The target is a plasmid stabilization protein from the Telluria group.

Target sequence: MRYKVRLADTARADIAELVAYVRQSFGEQAAHTTFKQLQAKFKLLHANPDLGAPLPQLQMLMVTQYRSYVIAPHTRFIYEIEENEKTIFMHLVYGARQDFESVCFSRLARAK

Starting antibody Fv, with heavy chain (HC) and light chain (LC) each numbered sequentially: VH: QVQLQESGPGLVAPSQSLSITCTVSGFSLRDNGINWVRQPPGKGLEWLGMIYLNGLISYNSALKSRLSISKDNSKSQVFLKMNSLHTDDTARYYCARLRDDDMAYWGQGTTLTVSS VL: DIVLTQSPASLSASVGETVTITCRASGNIDDFLAWYQQKQGKSPQLLVYYADDLKDGVPSRFSGSGSGTQYSLKINSLQPDDFGSYYCQHADILGLTFGGGTKLEIK

The two are predicted to dock like this:
Amino acid sequence: MRYKVRLADTARADIAELVAYVRQSFGEQAAHTTFKQLQAKFKLLHANPDLGAPLPQLQMLMVTQYRSYVIAPHTRFIYEIEENEKTIFMHLVYGARQDFESVCFSRLARAK
Amino acid sequence: QVQLQESGPGLVAPSQSLSITCTVSGFSLRDNGINWVRQPPGKGLEWLGMIYLNGLISYNSALKSRLSISKDNSKSQVFLKMNSLHTDDTARYYCARLRDDDMAYWGQGTTLTVSS
Amino acid sequence: DIVLTQSPASLSASVGETVTITCRASGNIDDFLAWYQQKQGKSPQLLVYYADDLKDGVPSRFSGSGSGTQYSLKINSLQPDDFGSYYCQHADILGLTFGGGTKLEIK
């Protein structure tokens, strides 16, 4: 069964930032390849919503609805599954250079 | 209540530049991106580009060389600029908060006529 | 880049009829498709998102369907208020595109 995938504005902005970083650092061809790889990862999640793992840091704070899916060595996205609507809500795309806890709390609190 | 309102010059000569302002209320530009869409008289909708909450921009590739989008978060304003206008740029111009869900909101649009 | 092709470009129908408008994508769009209604002189209004989810407040006589590259909007029992233009829209991660539109006119 396929789940619908919805992107929050924060997730769209994060993807634009990642692609812009790759374009700046490695050129246009690399940016295009990165974007296609992201699309492929989103397609896998459509069919397999459980590919991401729960976030232990948030579970310790009684926030248990979010999952993390590794999409590249230093890049993850954070999402939740709404089972009643068979929908995946993608909240943000997180890179290794960002403070994980700060980004998560700031953005997930705004999304809710 | 979410609202978007466009304002622009109305009439502009060919080869000149366009500047249109979108003023928003009921939400923050720090948390939401804004799209620009135009519609020539009697024709369909054409996406021009968007500015993300973080200030990054995506443009319609066919128009990218003539377009510039920017914003001022503190004034709740988004700006569309277009250079080297042609009569074909005559259209109604909309700003919109477009999402992948049921939260789509459009302004009323403002008409631009490009004529000598 | 995805191209959306709507058909028909125009359609005449009477109140009470049922009509179907189609939208074909040049590649798989994975149900990332919305339908908008635009009445003369007004801004577009969202009807359907994610191919088949009806926006709150839209009458149930509207329904979306389809998958992959083929999508449809069906309007049962047309009312006078349903005449206008209809657009499909696809949004990918970094951009949007609209179909060419379908003008629905009273016969």
């Amino acid at each position: 069964m396929r789940y619908k995938v919805r992107l929050a504005d924060t997730a769209r902005a994060d993807i634009a930032e990642l692609v812009a970083y790759v374009r700046q650092s490695f050129g246009e061809q690399a940016a295009h390849t990165t974007f296609k790889q992201l699309q492929a990862k989103f397609k896998l999640l459509h069919a397999n919503p459980d590919l991401g793992a729960p976030l232990p840091q948030l579970q310790m704070l009684m926030v248990t609805q979010y999952r993390s899916y590794v999409i590249a060595p230093h890049t993850r996205f954070i999402y939740e599954i709404e089972e009643n609507e068979k929908t995946i809500f993608m909240h943000l795309v997180y890179g290794a250079r960002q403070d994980f806890e700060s980004v998560c709390f700031s953005r997930l609190a705004r999304a809710k | 209540q979410v609202q978007l309102q466009e304002s622009g010059p109305g009439l502009v000569a060919p080869s000149q530049s366009l500047s249109i302002t979108c003023t928003v209320s009921g939400f923050s530009l720090r948390d939401n991106g804004i799209n620009w869409v135009r519609q020539p008289p009697g024709k369909g909708l054409e996406w021009l580009g968007m500015i993300y909450l973080n200030g990054l921009i995506s443009y319609n590739s066919a128009l990218k060389s003539r377009l510039s989008i920017s914003k001022d978060n503190s004034k709740s304003q988004v700006f569309l600029k277009m250079n080297s206008l042609h009569t074909d740029d005559t259209a109604r111009y909309y700003c919109a908060r477009l999402r992948d869900d049921d939260m789509a909101y459009w302004g009323q649009g403002t008409t631009l006529t490009v004529s000598s | 880049d995805i191209v959306l092709t709507q058909s028909p470009a125009s359609l005449s129908a009477s109140v009470g009829e049922t009509v179907t408008i189609t939208c074909r994508a040049s590649g798989n769009i994975d149900d990332f498709l919305a339908w908008y209604q635009q009445k003369q002189g007004k801004s577009p209004q969202l009807l359907v998102y994610y191919a088949d989810d009806l926006k709150d407040g839209v009458p149930s006589r509207f329904s979306g369907s389809g998958s992959g590259t083929q999508y449809s909007l069906k309007i049962n029992s047309l009312q006078p208020d349903d005449f206008g233009s209809y657009y499909c829209q696809h949004a990918d991660i970094l951009g949007l595109t609209f179909g060419g539109g379908t003008k629905l006119e009273i016969k």

Every structure and every effect on binding described here comes from computation, not experiment.

## Design 1: HC N32H

HC N32H likely favors complex formation, according to the prediction. In CDR-H1, HC Asn32 only grazes target Asp9, whereas histidine hydrogen-bonds to it. A polar partner that reaches this carboxylate plausibly explains the gain. This design becomes the current lead.

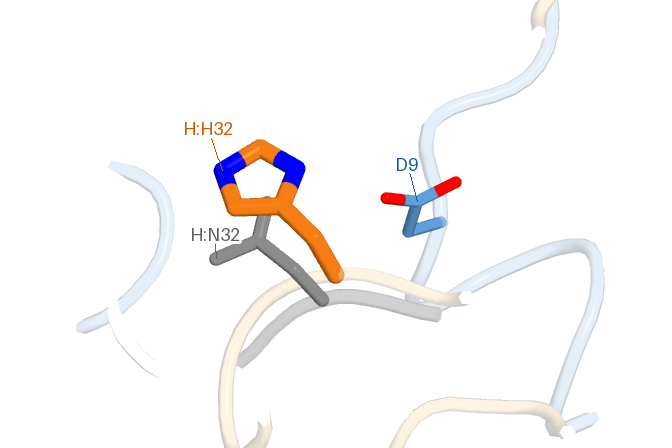
HC N32H beside target Asp9, with the old side chain gray, the new one orange and the target blue. Dashes in these pictures mark polar contacts in a single prediction; some don't hold up in repeat predictions, and the text doesn't count them.

## Design 2: LC D53K, D92G, I93L

Should LC D53K, D92G and I93L be adopted, the target is expected to be held about equally tightly. LC Lys53 gives up salt bridges to target Lys4 and Arg6, although HC Asp101 now pairs with that arginine. In CDR-L3, LC Gly92 keeps the backbone hydrogen bond to target Arg12, and LC Leu93 adds packing against target Leu7 and Gln39. Gains and losses may cancel, and the current lead stays.

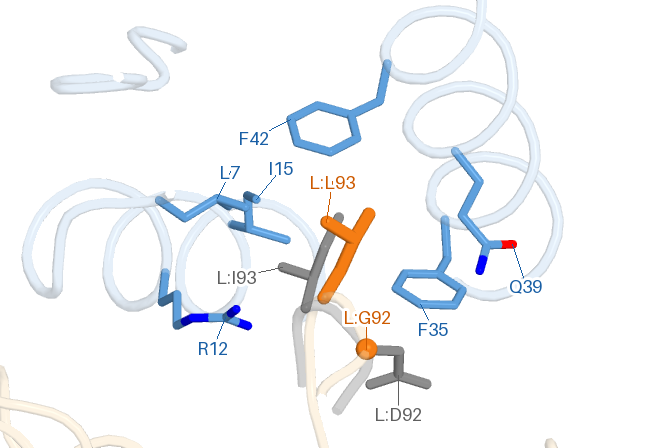
LC I93L and D92G with target Leu7, Arg12, Ile15, Phe35, Gln39 and Phe42.

## Design 3: HC D31N, LC Y50I

Predicted affinity following HC D31N and LC Y50I turns out lower. HC position 31 stays peripheral. In CDR-L2, LC Ile50 rests against target Lys4 and Arg6 but cannot make tyrosine's hydrogen bond to the target Val5 backbone. LC Asp30 also loses its salt bridge to target Lys43, and LC Ile93 its backbone bond to target Arg12. These polar losses may add up. Neither mutation is kept.

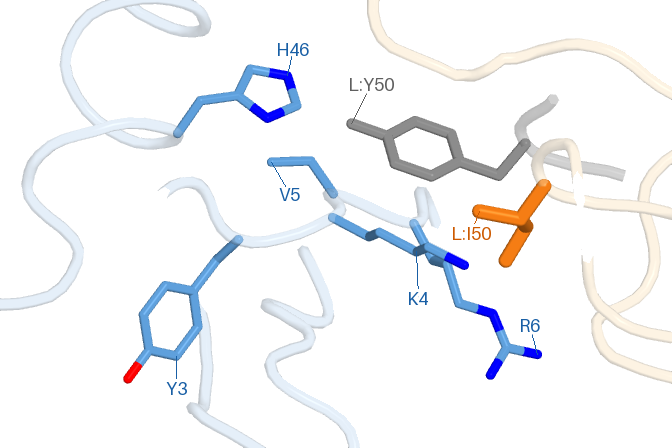
LC Y50I with target Lys4, Val5 and Arg6.

## Design 4: HC Y52V, LC F32Y, Y50N

Evaluated with HC Y52V plus LC F32Y and Y50N, the antibody is predicted to bind about as strongly as the current lead, which stays. LC Tyr32 hydrogen-bonds to target His46 and takes over the bond to the target Val5 backbone that LC Asn50 lacks. This may offset the smaller HC Val52 no longer reaching target Ala16.

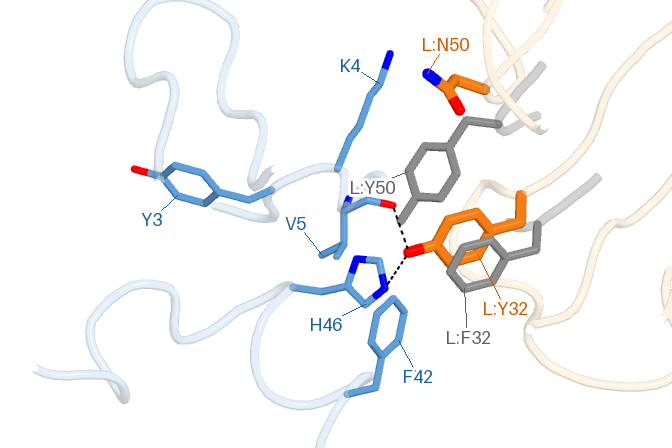
LC F32Y and Y50N with target Lys4, Val5, Phe42 and His46.

## Design 5: LC D52S, D92I

With LC D52S and D92I, computed binding stays roughly put. LC Ser52 drops the salt bridge to target Lys4. LC Ile92 retains the backbone bond to target Arg12 and adds hydrophobic contact with target Phe35, perhaps an even trade. Neither is carried forward.

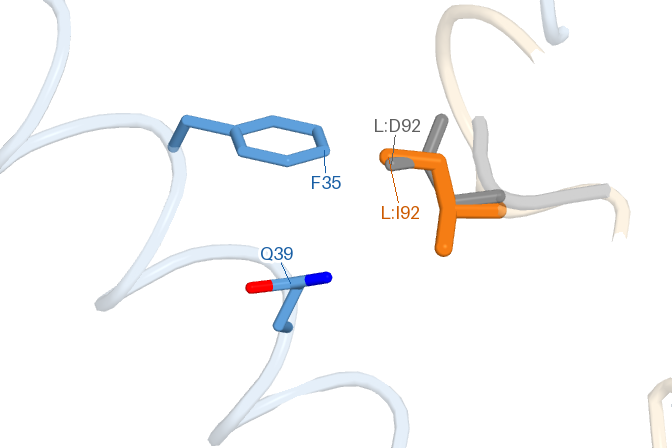
LC D92I with target Phe35 and Gln39.

## Design 6: HC R99Y, LC D52Y

Once HC R99Y and LC D52Y are introduced, the antibody becomes a weaker predicted binder. Each removes a salt bridge: HC Arg99, in CDR-H3, to target Asp9, and LC Asp52 to target Lys4. HC Tyr99 leans on target Arg12 instead, while CDR-L3 loses its backbone bonds to that residue. Poorer charge pairing probably contributes, and both mutations are dropped.

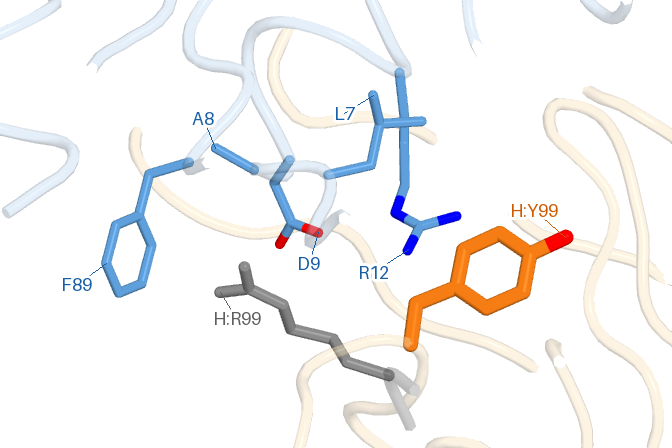
HC R99Y with target Leu7, Asp9 and Arg12.

## Design 7: LC I93F

LC I93F is predicted to leave complex formation essentially unaffected. The ring keeps isoleucine's contacts with target Ile15, Phe35 and Phe42 and extends to Leu7, Leu38 and Gln39. However, target Arg12 loses its bond to this residue's backbone and its salt bridge to HC Asp100. The hydrophobic patch seems to accept extra bulk without rewarding it, and isoleucine stays.

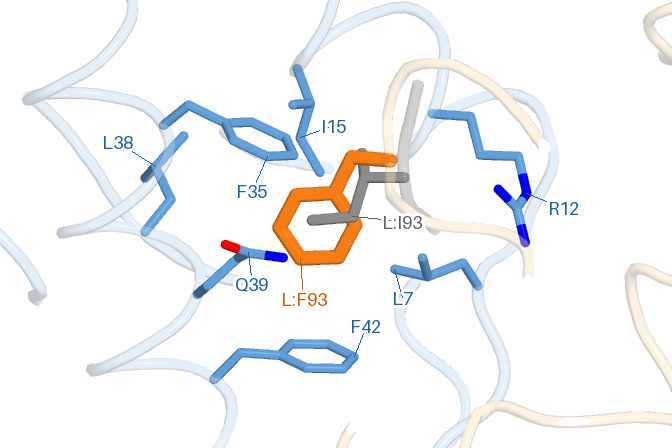
LC I93F among target Leu7, Ile15, Phe35, Leu38 and Phe42.

## Design 8: HC D31G, N54Y, R99N

Should HC D31G, N54Y and R99N be adopted, the target is expected to be held far more weakly. The complex cannot be modelled reliably, so the new contacts are unknown. In the current lead, which stays, HC Asn54 hydrogen-bonds to the target Ala13 backbone and HC Arg99 pairs with target Asp9. Replacing these may matter more than replacing the peripheral HC Asp31.

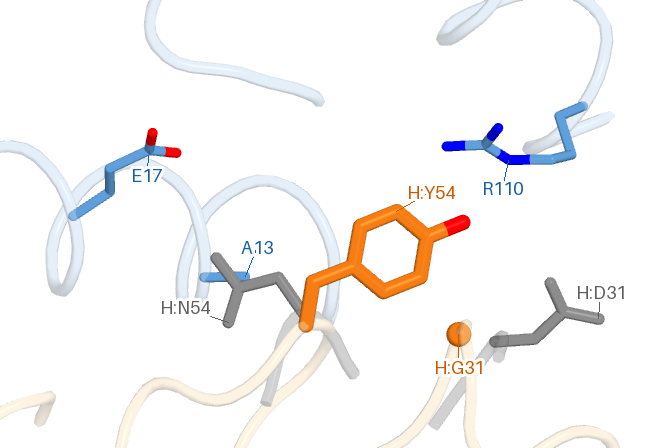
HC N54Y and D31G laid onto the earlier design's pose, with target Ala13, Glu17 and Arg110.

## Design 9: HC H32F, LC Y50L, D92L

Modelled affinity following HC H32F with LC Y50L and D92L turns out about unchanged. HC Phe32 cannot hydrogen-bond to target Asp9, and LC Leu50 exchanges the bond to target Val5 for packing against Arg6. LC Leu92 preserves the backbone bond to target Arg12. A new salt bridge from HC Asp101 to target Arg6 may compensate for the losses. The current lead stands.

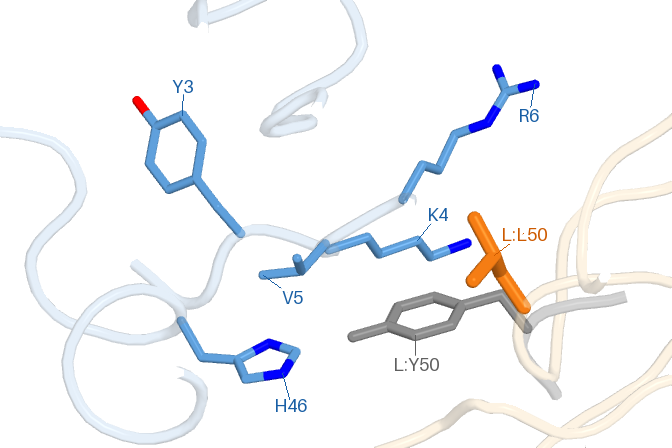
LC Y50L with target Lys4, Val5 and Arg6.

## Design 10: HC Y52N, LC D52N, L94P

Evaluated with HC Y52N plus LC D52N and L94P, the antibody is predicted to bind far more weakly than the current lead. No dependable binding geometry emerges. The mutations remove the HC Tyr52 ring from target Arg12, Ala13 and Ala16, the LC Leu94 side chain from target Ala16, Val19 and Phe35, and a charge facing target Lys4. Proline may also distort CDR-L3. None is kept.

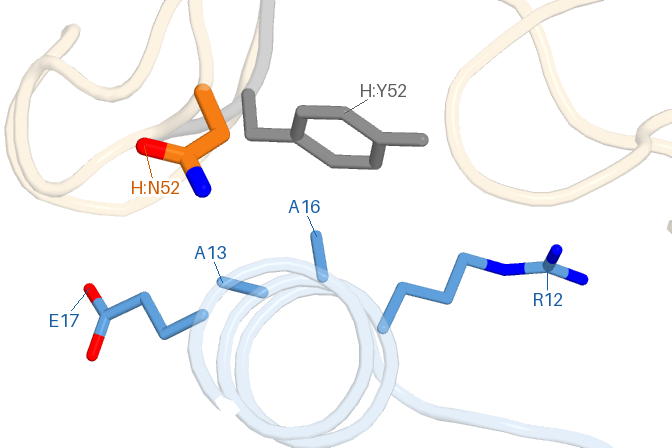
HC Y52N with target Arg12, Ala13, Ala16 and Glu17.

## Design 11: HC Y52E, LC L94W

With HC Y52E and LC L94W, computed binding goes down sharply, and the antibody's placement is uncertain. Glutamate would put a charge against the target's helical alanines, while tryptophan may be too large for the leucine's site. Either could be responsible, and both are discarded.

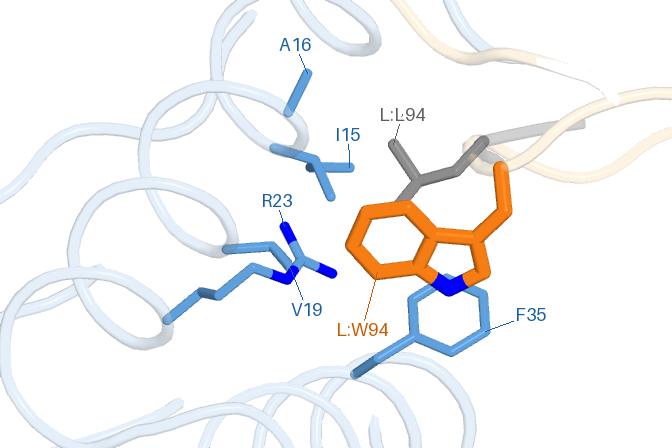
LC L94W laid onto the earlier design's pose, with target Ala16, Val19 and Phe35.

## Design 12: HC H32N, G33N

Once HC H32N and G33N are introduced, the antibody becomes a tighter predicted binder. Restoring HC Asn32 sacrifices histidine's bond to target Asp9. HC Asn33, however, keeps glycine's backbone bond to that aspartate, packs against it and hydrogen-bonds to its backbone. HC Asp100 also gains contact with target Arg6 and the Leu7 backbone. The fuller grip here plausibly outweighs the loss, and this becomes the current lead.

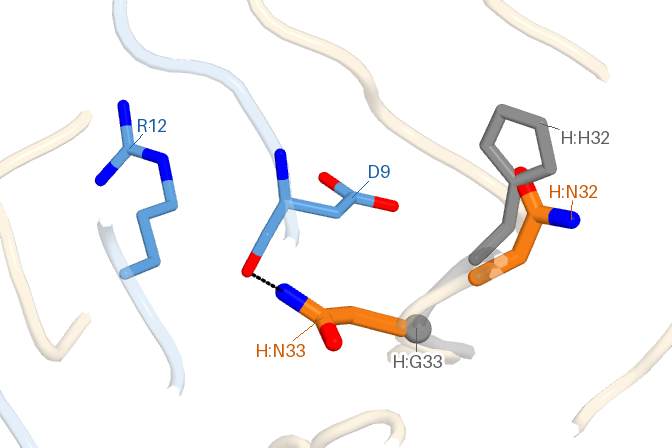
HC G33N and H32N with target Asp9 and Arg12.

## Design 13: HC D31Y, N54L

HC D31Y with N54L is predicted to strongly disfavor complex formation, and neither is kept. There is no trustworthy structure to inspect, but leucine cannot reproduce the HC Asn54 hydrogen bond to the target Ala13 backbone. Design 8 suggests the same weakness, though both designs also alter HC Asp31.

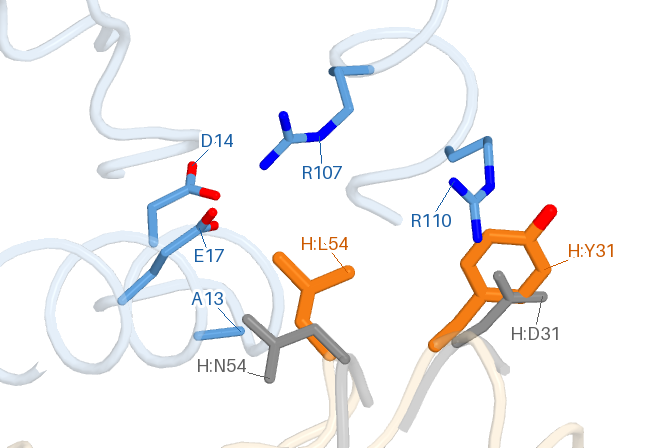
HC N54L and D31Y laid onto the earlier design's pose, with target Ala13, Glu17 and Arg110.

## Design 14: HC L56H, LC A91L, L96I

Should HC L56H with LC A91L and L96I be adopted, the target is expected to be held more tightly. HC His56 covers target Ala16 and Glu17 as leucine does, and LC position 96 still has no lasting target contact. LC Leu91 packs against target Arg12, which alanine scarcely reaches. That may help, but HC Asn33 loses its contacts with target Asp9 as HC Asp100 gains a backbone bond there, so the explanation is incomplete. All three mutations enter the current lead.

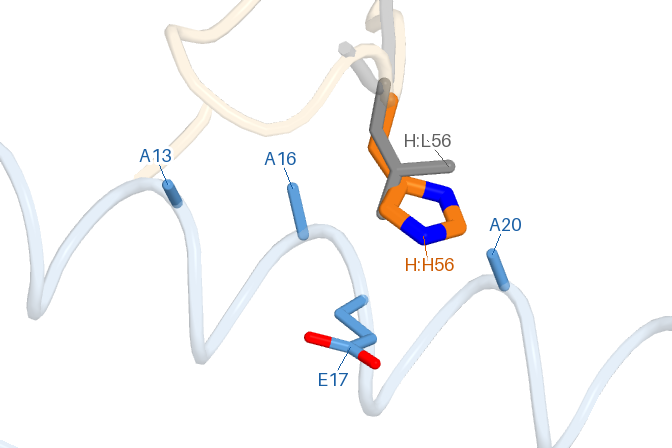
HC L56H with target Ala13, Ala16, Glu17 and Ala20.

## Design 15: HC L53G, LC F32N

Predicted affinity following HC L53G and LC F32N turns out much the same. HC Gly53 abandons packing against target Asp9, Thr10 and Ala13, and LC Asn32 only brushes target Val5. Possibly in compensation, HC Asn33 regains its bond to the target Asp9 backbone and HC Leu98 meets target Arg12. Neither mutation is kept.

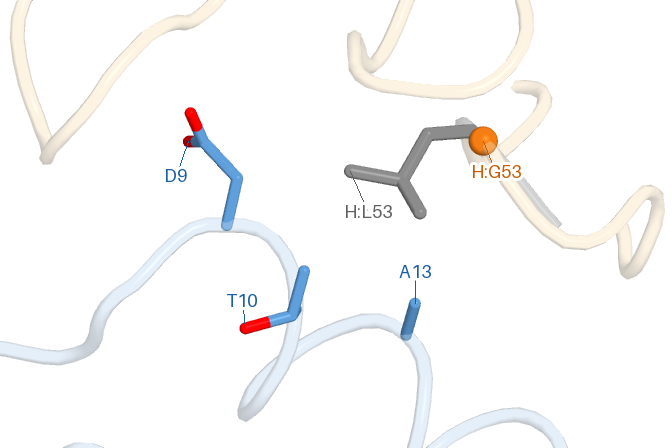
HC L53G with target Asp9, Thr10 and Ala13.

## The best design and what the target wants

Design 14 is the best overall and is predicted to bind far better than the start. It carries HC G33N and L56H with LC A91L and L96I.

Final sequence: VH: QVQLQESGPGLVAPSQSLSITCTVSGFSLRDNNINWVRQPPGKGLEWLGMIYLNGHISYNSALKSRLSISKDNSKSQVFLKMNSLHTDDTARYYCARLRDDDMAYWGQGTTLTVSS VL: DIVLTQSPASLSASVGETVTITCRASGNIDDFLAWYQQKQGKSPQLLVYYADDLKDGVPSRFSGSGSGTQYSLKINSLQPDDFGSYYCQHLDILGITFGGGTKLEIK

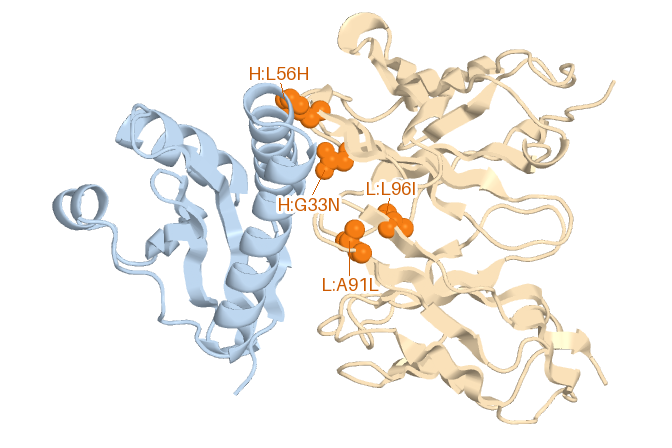
The final complex, with the target pale blue, the antibody pale orange and side chains that differ from the start as orange spheres.

The predictions favor packing along the target helix from Asp9 to Val19. That means keeping an aromatic HC Tyr52, a hydrogen-bonding HC Asn54 and an aliphatic LC Leu94. LC position 93 suits a hydrophobic side chain against target Ile15, Phe35 and Phe42, and isoleucine suffices.

They also favor polar partners for target Asp9, from HC position 32 or 33 and CDR-H3, and apparently leucine at LC position 91 against target Arg12. LC position 92 bonds through its backbone and accepts varied side chains. An acidic LC Asp30 complements target Arg2 and Lys43, while HC Leu53 and LC Phe32 appear replaceable.

The changes to avoid are polar or charged residues at HC position 52 alongside proline or tryptophan at LC position 94, and joint replacement of HC Asp31 and Asn54. Both designs lacking HC Arg99 also lose predicted affinity. These cautions all rest on combined mutations, so each residue's share remains uncertain.